Changing a minibinder against a Nonomuraea oxidoreductase

An arginine stands on one of the target's helices, a positive charge among leucines, with a strand of mostly greasy residues nearby. The target is an SDR family NAD(P)-dependent oxidoreductase from Nonomuraea, possibly one domain of it, and the binder is a 68-residue miniprotein. All structures and binding effects here are computed, not measured, and may be mistaken.

Target sequence: MTEAKTVALVTGANKGLGRETVRRLAGKGWQVFLAARDRGRGIEAADTLAGEGIEAEFVELDVTSDESVAAAVKAVAERVDRLDVLVNNAGVGGPLLDPADMDADTLPARCTR

Starting binder: SPLIHNFIVFKMKDGKIITFLFRGTVEDGEVEVRLVASTESDEEEEEAMRELLREVLEEAKNGYDFLN

Predicted structure:
């Protein structure tokens, strides 16, 4: 049987590192969701990639909103039956975050997130 | 100034989620990606993701998206 594609979602993906991540993952033949908080910019980014021959599906996602996260999960689940990789591209240039602070917020204690 | 960027990667495997926190840095044109923490050891998945993210940073550093 045909092997299933790897399915990925990338946050903050309408520009910069997030968009480059989408481009490279899709270039490997993965099915990629381009997630962004701003619908207009996200759709524009997906259209730009499509013009380059890169297929990516836009999903509106604000990672700081539980409601937005729930809606995005539902939207993705309607299109695929699994998500293999989630890349949370949450960094900013020159972050002030300490790795210890990240442990408290970004890596739940051994699977609580 | 060096660029510091964190990637939180969730990977589904065997019905559970392995979470990786990678820290990427770009300093004087040099790219490094280090694993800061993970919820489970899996050297093959870790290495695959580190190399992928390293390639992303290399292209972004040199590509039009990073410069634009």
């Amino acid at each position: 049987m045909t092997e299933a594609k790897t399915v990925a979602l990338v946050t903050g993906a309408n520009k910069g590192l997030g968009r480059e991540t989408v481009r490279r993952l899709a270039g490997k033949g993965w099915q990629v969701f381009l997630a962004a908080r701003d619908r207009g910019r996200g759709i524009e980014a997906a259209d730009t990639l499509a013009g380059e021959g890169i297929e990516a599906e836009f999903v509106e996602l604000d990672v700081t909103s539980d409601e937005s996260v729930a809606a995005a999960v539902k939207a993705v689940a309607e299109r695929v039956d699994r998500l293999d990789v989630l890349v949370n591209n949450a960094g900013v240039g020159g972050p002030l975050l300490d790795p210890a602070d990240m442990d408290a917020d970004t890596l739940p204690a051994r699977c609580t997130r | 100034s060096p660029l510091i960027h964190n990637f939180i990667v969730f990977k589904m495997k065997d019905g559970k989620i392995i979470t990786f926190l990678f820290r990427g840095t770009v300093e004087d044109g040099e790219v490094e990606v280090r694993l800061v923490a993970s919820t489970e050891s899996d050297e093959e998945e870790e290495e695959a993701m580190r190399e992928l993210l390293r390639e992303v940073l290399e292209e972004a550093k040199n590509g039009y998206d990073f410069l634009n």

That arginine is the target's R24. In the starting model it forms salt bridges with E55 and E59 of the binder's helix, while binder L52, V56 and L57 cover target L17, T21, R24, L25 and K28. The binder's first strand runs alongside a target strand, its I8, F10 and M12 making backbone hydrogen bonds to N88, L86 and D84, respectively. Each design is made from the current lead, initially this starting binder, and compared with it.

1. F10Y is made to the binder, and the predicted outcome for binding is essentially no change. The binder settles a little differently, but tyrosine keeps both the backbone hydrogen bond and the side-chain contact that phenylalanine makes with target L86. The ring seems to serve equally well with or without a hydroxyl. The change is not kept.

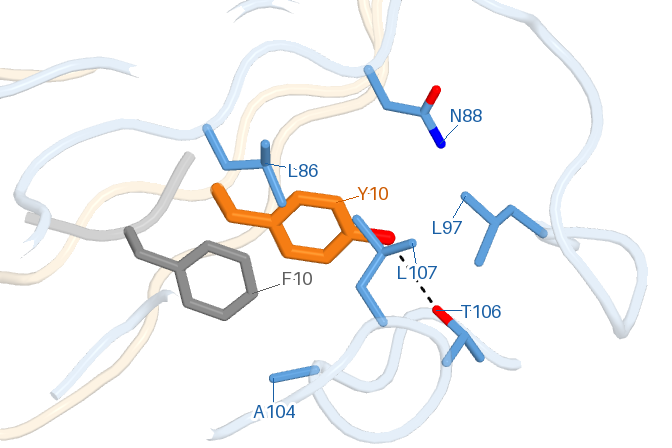
F10Y near target L86 and N88, with the old side chain in gray, the new one in orange and target residues in blue. Each close-up shows one of several predicted models, with close polar atoms joined by dashes; the text counts only contacts that most of the models share.

2. Relative to the current lead, F10I/R23N/L52D is predicted to bind worse. The model cannot place this variant reliably, so only the old contacts offer clues. Binder F10 rests on target L86, binder L52 lies against target L25 and K28, and binder R23 has no consistent partner. Losing a ring or putting a charge against a leucine could each be costly. The lead stays.

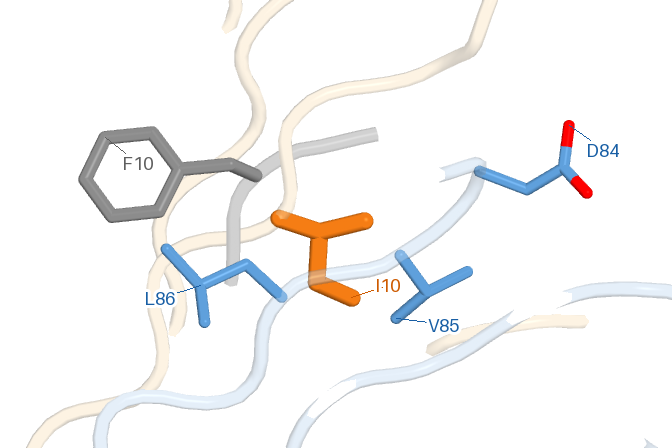
F10I laid onto the earlier design's pose, beside target D84, V85 and L86.

3. Should L3E/V56I/D65G be adopted, the target is expected to be held more weakly, so it is set aside. No dependable complex emerges. Removing binder D65 ought to ease repulsion from target E20, but any such benefit is hidden. Isoleucine may crowd the space V56 fills against target T21 and R24, while binder L3 has no regular contact to lose.

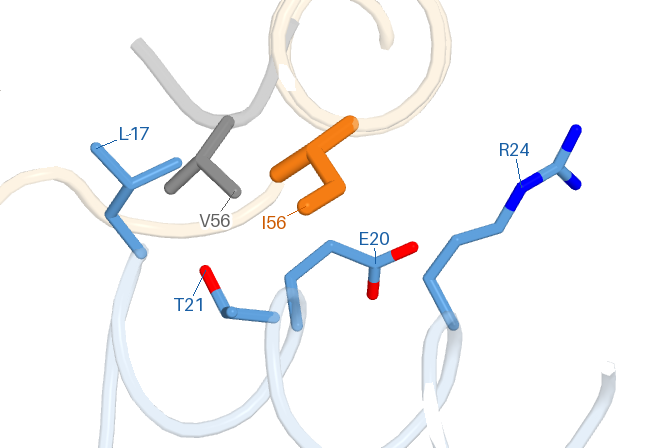
V56I among target L17, E20, T21 and R24.

4. Our calculations indicate that T39I disfavors complex formation, and it is dropped. T39 sits in a binder loop with no lasting hold on the target, yet the variant has no clear docking position. The contacts do not explain the loss.

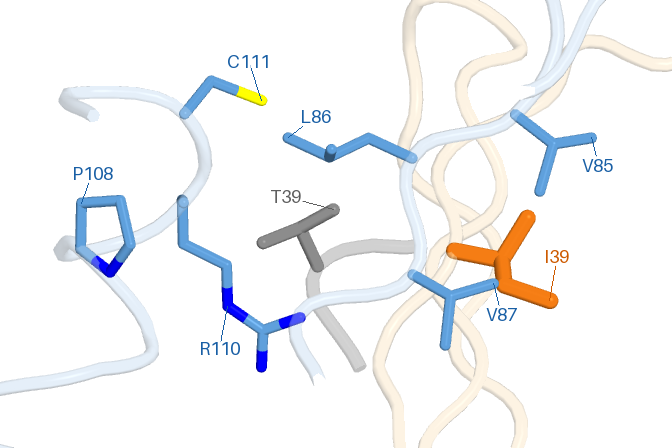
T39I laid onto the earlier design's pose, with target V85, L86, V87 and P108.

5. Checked in silico, L21Y/T39D looks like a downgrade and is not taken forward. Neither L21, on the binder's second strand, nor T39 consistently touches the target, and the variant's placement is uncertain. Both replacements for T39 have now appeared in poorer designs, which could reflect a role in shaping the loop, though L21Y may be responsible here.

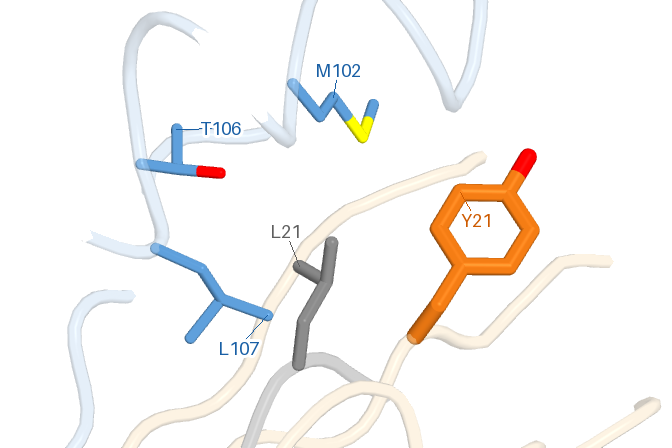
L21Y laid onto the earlier design's pose, near target M102, T106 and L107.

6. The N6Y variant shows poorer predicted binding. Binder N6 only grazes target N88, and with tyrosine in its place the model finds no convincing arrangement. Since this is the only change, a reasonable inference is that a large ring fits badly at this end of the paired strands. Asparagine stays.

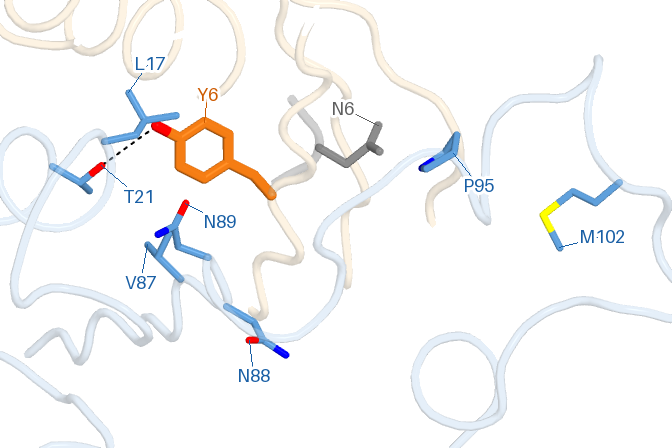
N6Y with target L17, V87, N88, N89 and P95.

7. Y64F is made to the binder, and the computed outcome is no real change in binding. The binder's position adjusts, but neither ring at this loop position keeps contact with the target. The hydroxyl appears to matter little, and the lead is retained.

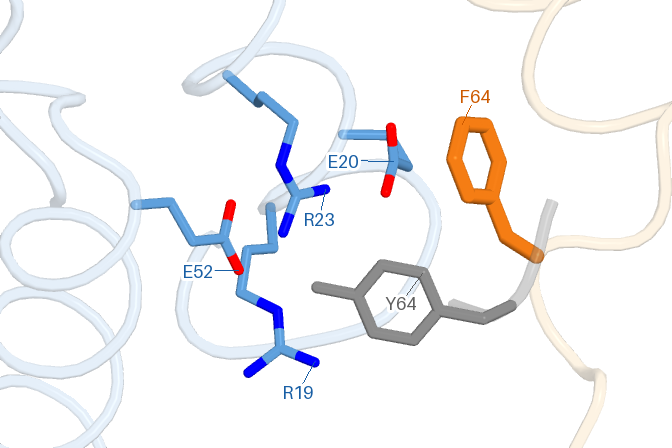
Y64F with target R19, E20 and R23.

8. Against the current lead, V9I/E55R/V56K probably binds worse, according to the model, which gives it no trustworthy placement. Binder V9 only brushes target V85, L86 and V87. The helix changes are the likelier cause: E55R replaces a salt-bridge partner of target R24 with a positive charge, and V56K adds another where valine meets T21 and R24. None is carried forward.

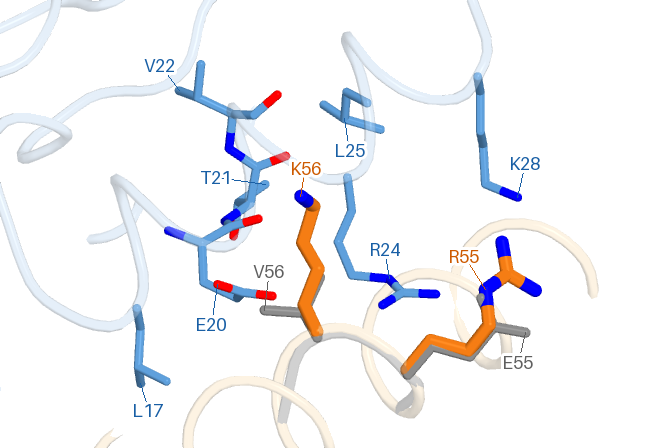
V56K and E55R laid onto the earlier design's pose, facing target T21, R24 and K28.

9. With H5E/V56I/D65F, the target is predicted to be held more weakly, and the design is discarded. Its bound position is unresolved. Binder H5 lies against target L17 and hydrogen-bonds to N89, a double role that glutamate would probably fill poorly. V56I and removal of the charge near target E20 again appear together in a loss, but neither is tested alone.

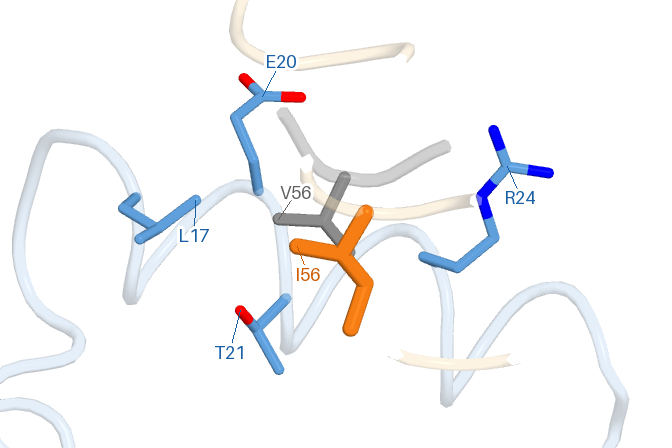
V56I beside target L17, E20, T21 and R24.

10. The calculations indicate that I8V/E55R/E59Q disfavors the complex, and they yield no reliable structure for it. Binder I8 bonds to target N88 through its backbone, which valine could also do. The other changes remove both acidic partners of target R24 and put a positive charge beside it, the more plausible source of trouble. The lead stands.

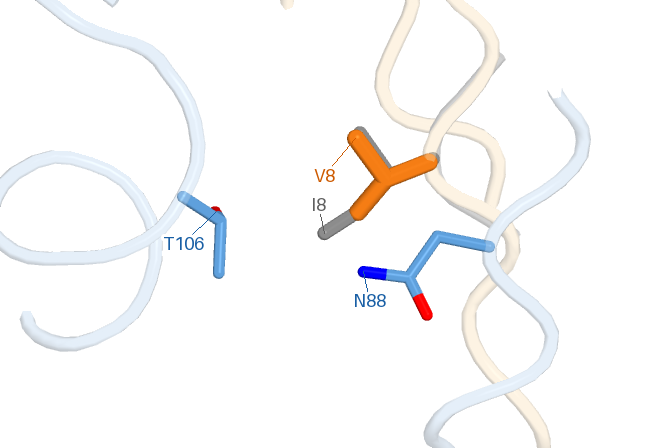
I8V laid onto the earlier design's pose, near target N88 and T106.

11. On a computational check, L52F/L57N looks like a step down and is left behind. The variant does not dock convincingly. Phenylalanine may be too broad for the place binder L52 occupies against target L25 and K28, and asparagine is a polar substitute for the leucine covering target L17. Either could account for the result.

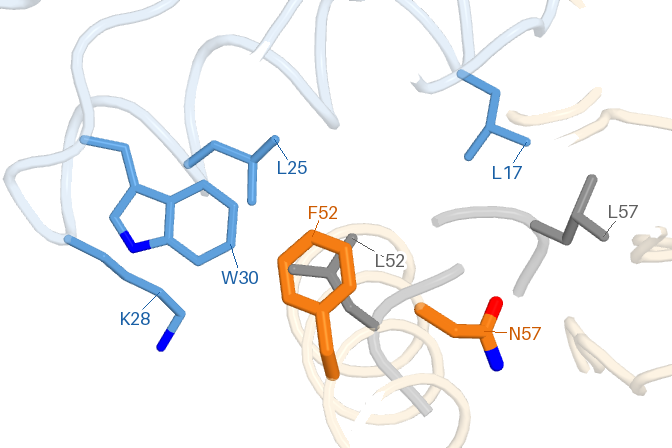
L52F and L57N with target L17, L25, K28 and W30.

12. The E40L/E59D/A60N variant shows poorer modelled binding, with no well-defined complex, and is not kept. Aspartate retains the charge of binder E59 but may be too short to reach target R24. Binder A60 lightly touches target L17 and E20, where asparagine may lack room. Binder E40, in a loop, has no regular target partner.

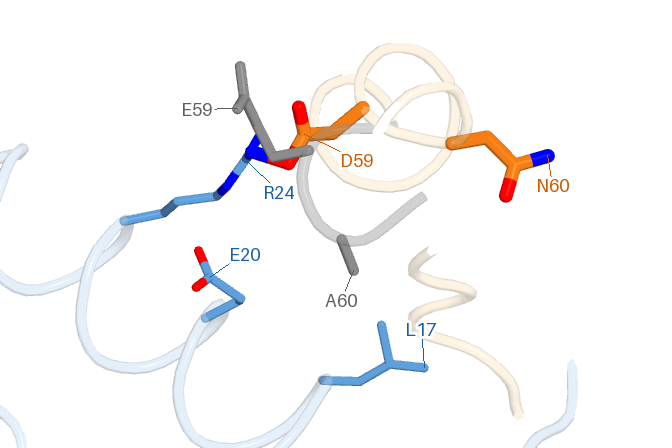
E59D and A60N facing target L17, E20 and R24.

13. F66L/N68Q is introduced, and the predicted outcome for binding is an improvement. Neither position in the binder's tail holds a consistent target contact, before or after. The binder repositions, however, and its D65 no longer sits near target E20. Relief of that repulsion may explain the gain, though it cannot be assigned to either change. This becomes the current lead.

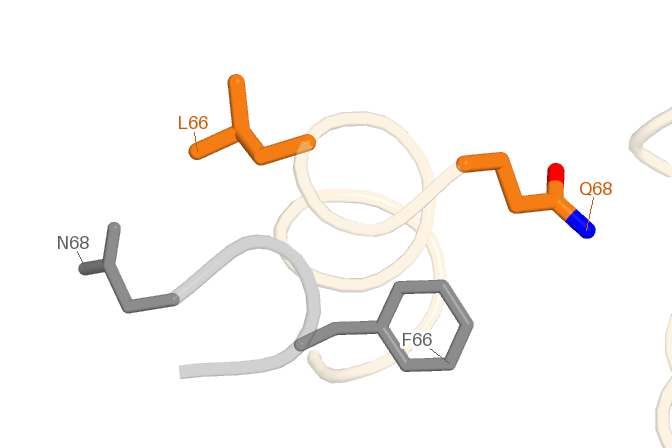
F66L and N68Q, with the old binder laid onto the new pose and no target residue close enough to be drawn.

14. Relative to the current lead, F7W is predicted to bind better. Phenylalanine only skims target V87, whereas tryptophan lies against target N89 and hydrogen-bonds to it, presumably through the ring NH that phenylalanine lacks. As the binder moves, its E55 loses a salt bridge that the lead makes with target K28, and its V56 and E59 stop pressing against target R24. The new anchor apparently outweighs these losses, and F7W is carried forward.

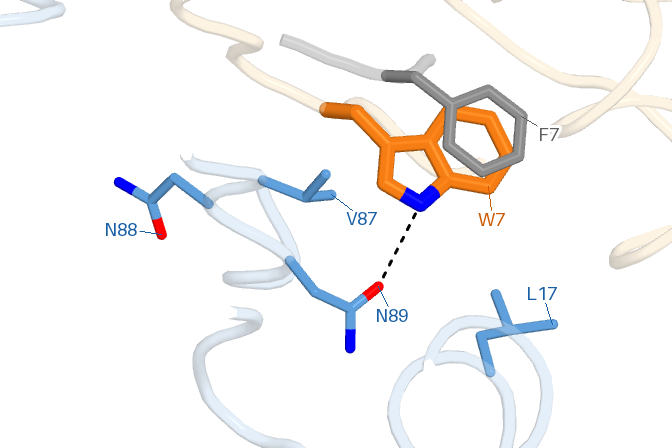
F7W among target L17, V87, N88 and N89.

15. Should R23W/V56K be adopted, the target is expected to be held far more weakly. No credible complex is found. Binder R23 has no persistent contact, but binder V56 now nestles among target L17, E20 and T21. A long, charged lysine probably suits that close fit poorly, even with an acid nearby. This agrees with design 8, although neither isolates V56K. The lead is unchanged.

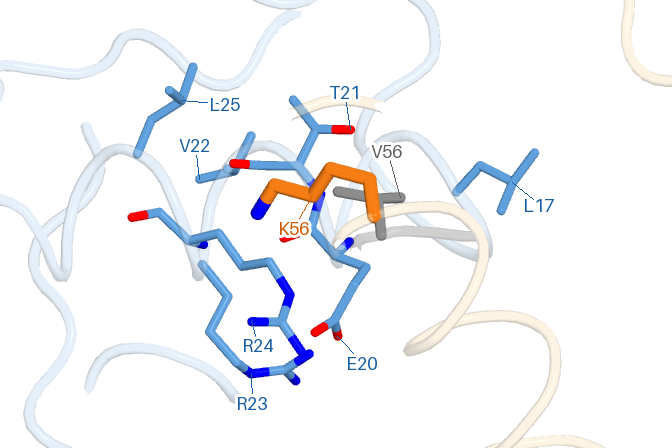
V56K laid onto the earlier design's pose, with target L17, E20, T21 and R24.

16. Our calculations indicate that K11E/V36Q/E55N strongly disfavors complex formation, leaving the binder's position in doubt. E55N gives up a salt bridge to target R24. Binder K11 leans on target V85, and glutamate there would bring a negative charge toward target D84. V36, on the binder's third strand, makes no sustained contact. The causes cannot be separated, and all three changes are dropped.

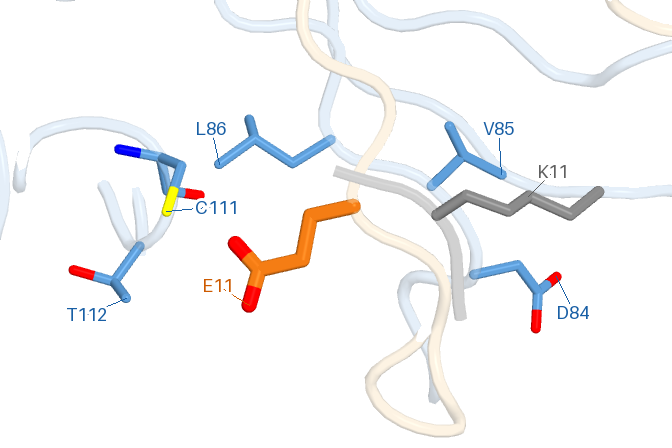
K11E beside target D84, V85 and L86.

17. Checked in silico, I8T looks like an upgrade and becomes the current lead. The backbone hydrogen bond to target N88 survives as the binder shifts, and no new contact accounts for the gain. Threonine is branched like isoleucine and favors strands, so it may preserve the pairing while offering a smaller, more polar neighbor to the asparagine.

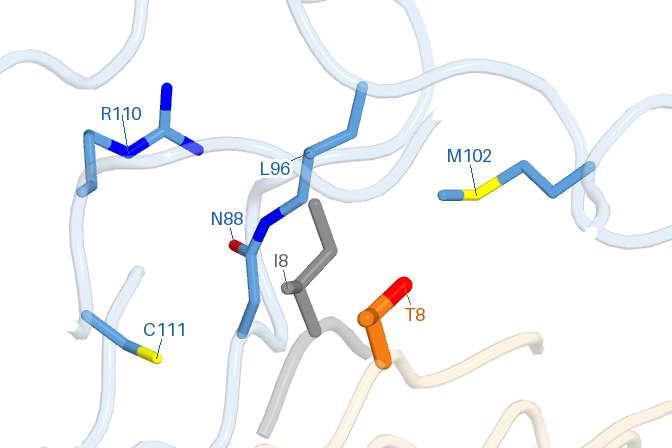
I8T with target N88, L96 and M102.

18. The V9Y variant shows far poorer predicted binding. Valine makes only glancing contact with target V85, L86 and V87. Tyrosine sits firmly against V85, but the strand pairing slips by two residues: binder T8 bonds to target L86 instead of N88, and binder F10 to target D84. Binder W7 loses its hold on target N89 and moves onto V87. The bulky ring seems incompatible with the original alignment, so valine stays.

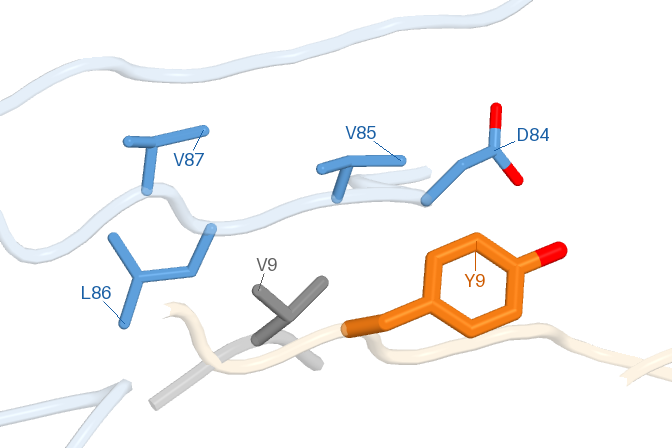
V9Y along target D84, V85, L86 and V87.

19. F10Y/K11F/L53F is made to the binder, and the predicted outcome for binding is an improvement. Y10 keeps both interactions with target L86 but loses F10's contact with target P108. F11 takes over lysine's place against target V85, and F53 reaches target V87, where leucine had no stable contact. In the adjusted complex, binder L21 also meets target L96, and binder L52 meets R24. Better coverage of the two valines is a plausible reason, especially as F10Y was neutral in the starting binder, but neither new phenylalanine is tested alone. All three changes are kept.

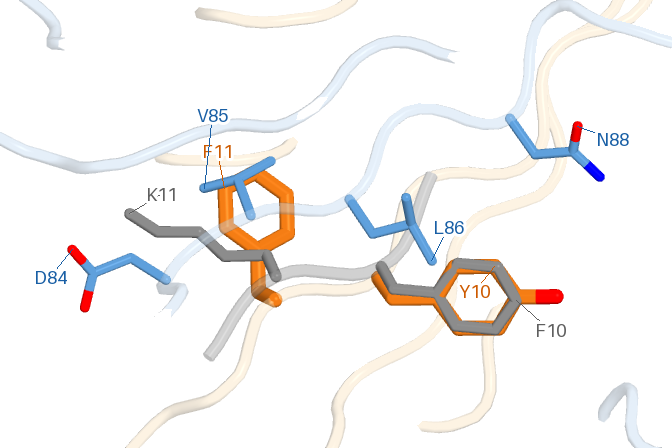
F10Y and K11F, with the old binder laid onto the new pose, beside target D84, V85, L86 and N88.

Design 19 is the best overall, carrying F7W/I8T/F10Y/K11F/L53F/F66L/N68Q. It is predicted to bind far better than the starting binder, and its interface is modelled with confidence.

Final binder: SPLIHNWTVYFMKDGKIITFLFRGTVEDGEVEVRLVASTESDEEEEEAMRELFREVLEEAKNGYDLLQ

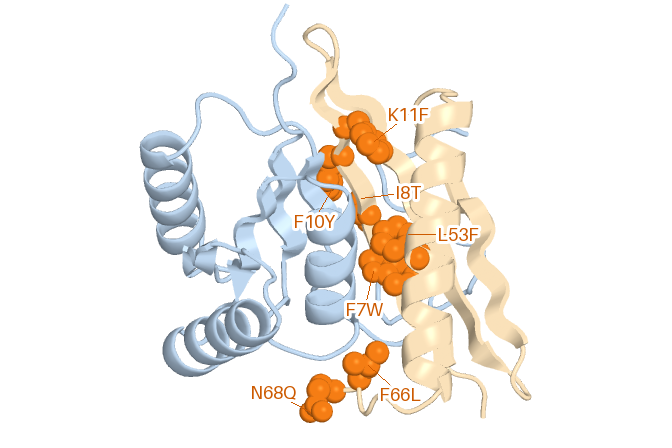
The whole final complex, with the target in pale blue, the binder in pale orange and side chains that differ from the start as orange spheres.

The predictions favor a binder that pairs with the target's strand while laying a helix across the face that bears R24. Backbone bonds from binder positions 8, 10 and 12 to target N88, L86 and D84 set the alignment. Tryptophan at 7, bonded to target N89, and threonine at 8 have the clearest support, each being a gain on its own. Position 10 accepts either phenylalanine or tyrosine against target L86, and phenylalanines at 11 and 53 are favored as part of a group, covering target V85 and V87. Binder H5 bridges target L17 and N89, and binder N6 ends up hydrogen-bonded to the backbone of target G94.

On the binder's helix, the predictions favor keeping glutamates at 55 and 59 for target R24, leucine at 52 against target L25 and K28, and V56 and L57 over target L17, which binder L66 also reaches in the final model. These preferences rest on contacts and grouped changes, so they are less certain. The single changes to avoid are tyrosine at binder position 6 or 9 and isoleucine at 39. More tentatively, the predictions argue against positive charge facing target R24, larger side chains at binder 56, polar replacements for the helix's contacting leucines, and acids near target E20, although the final design tolerates E59 there.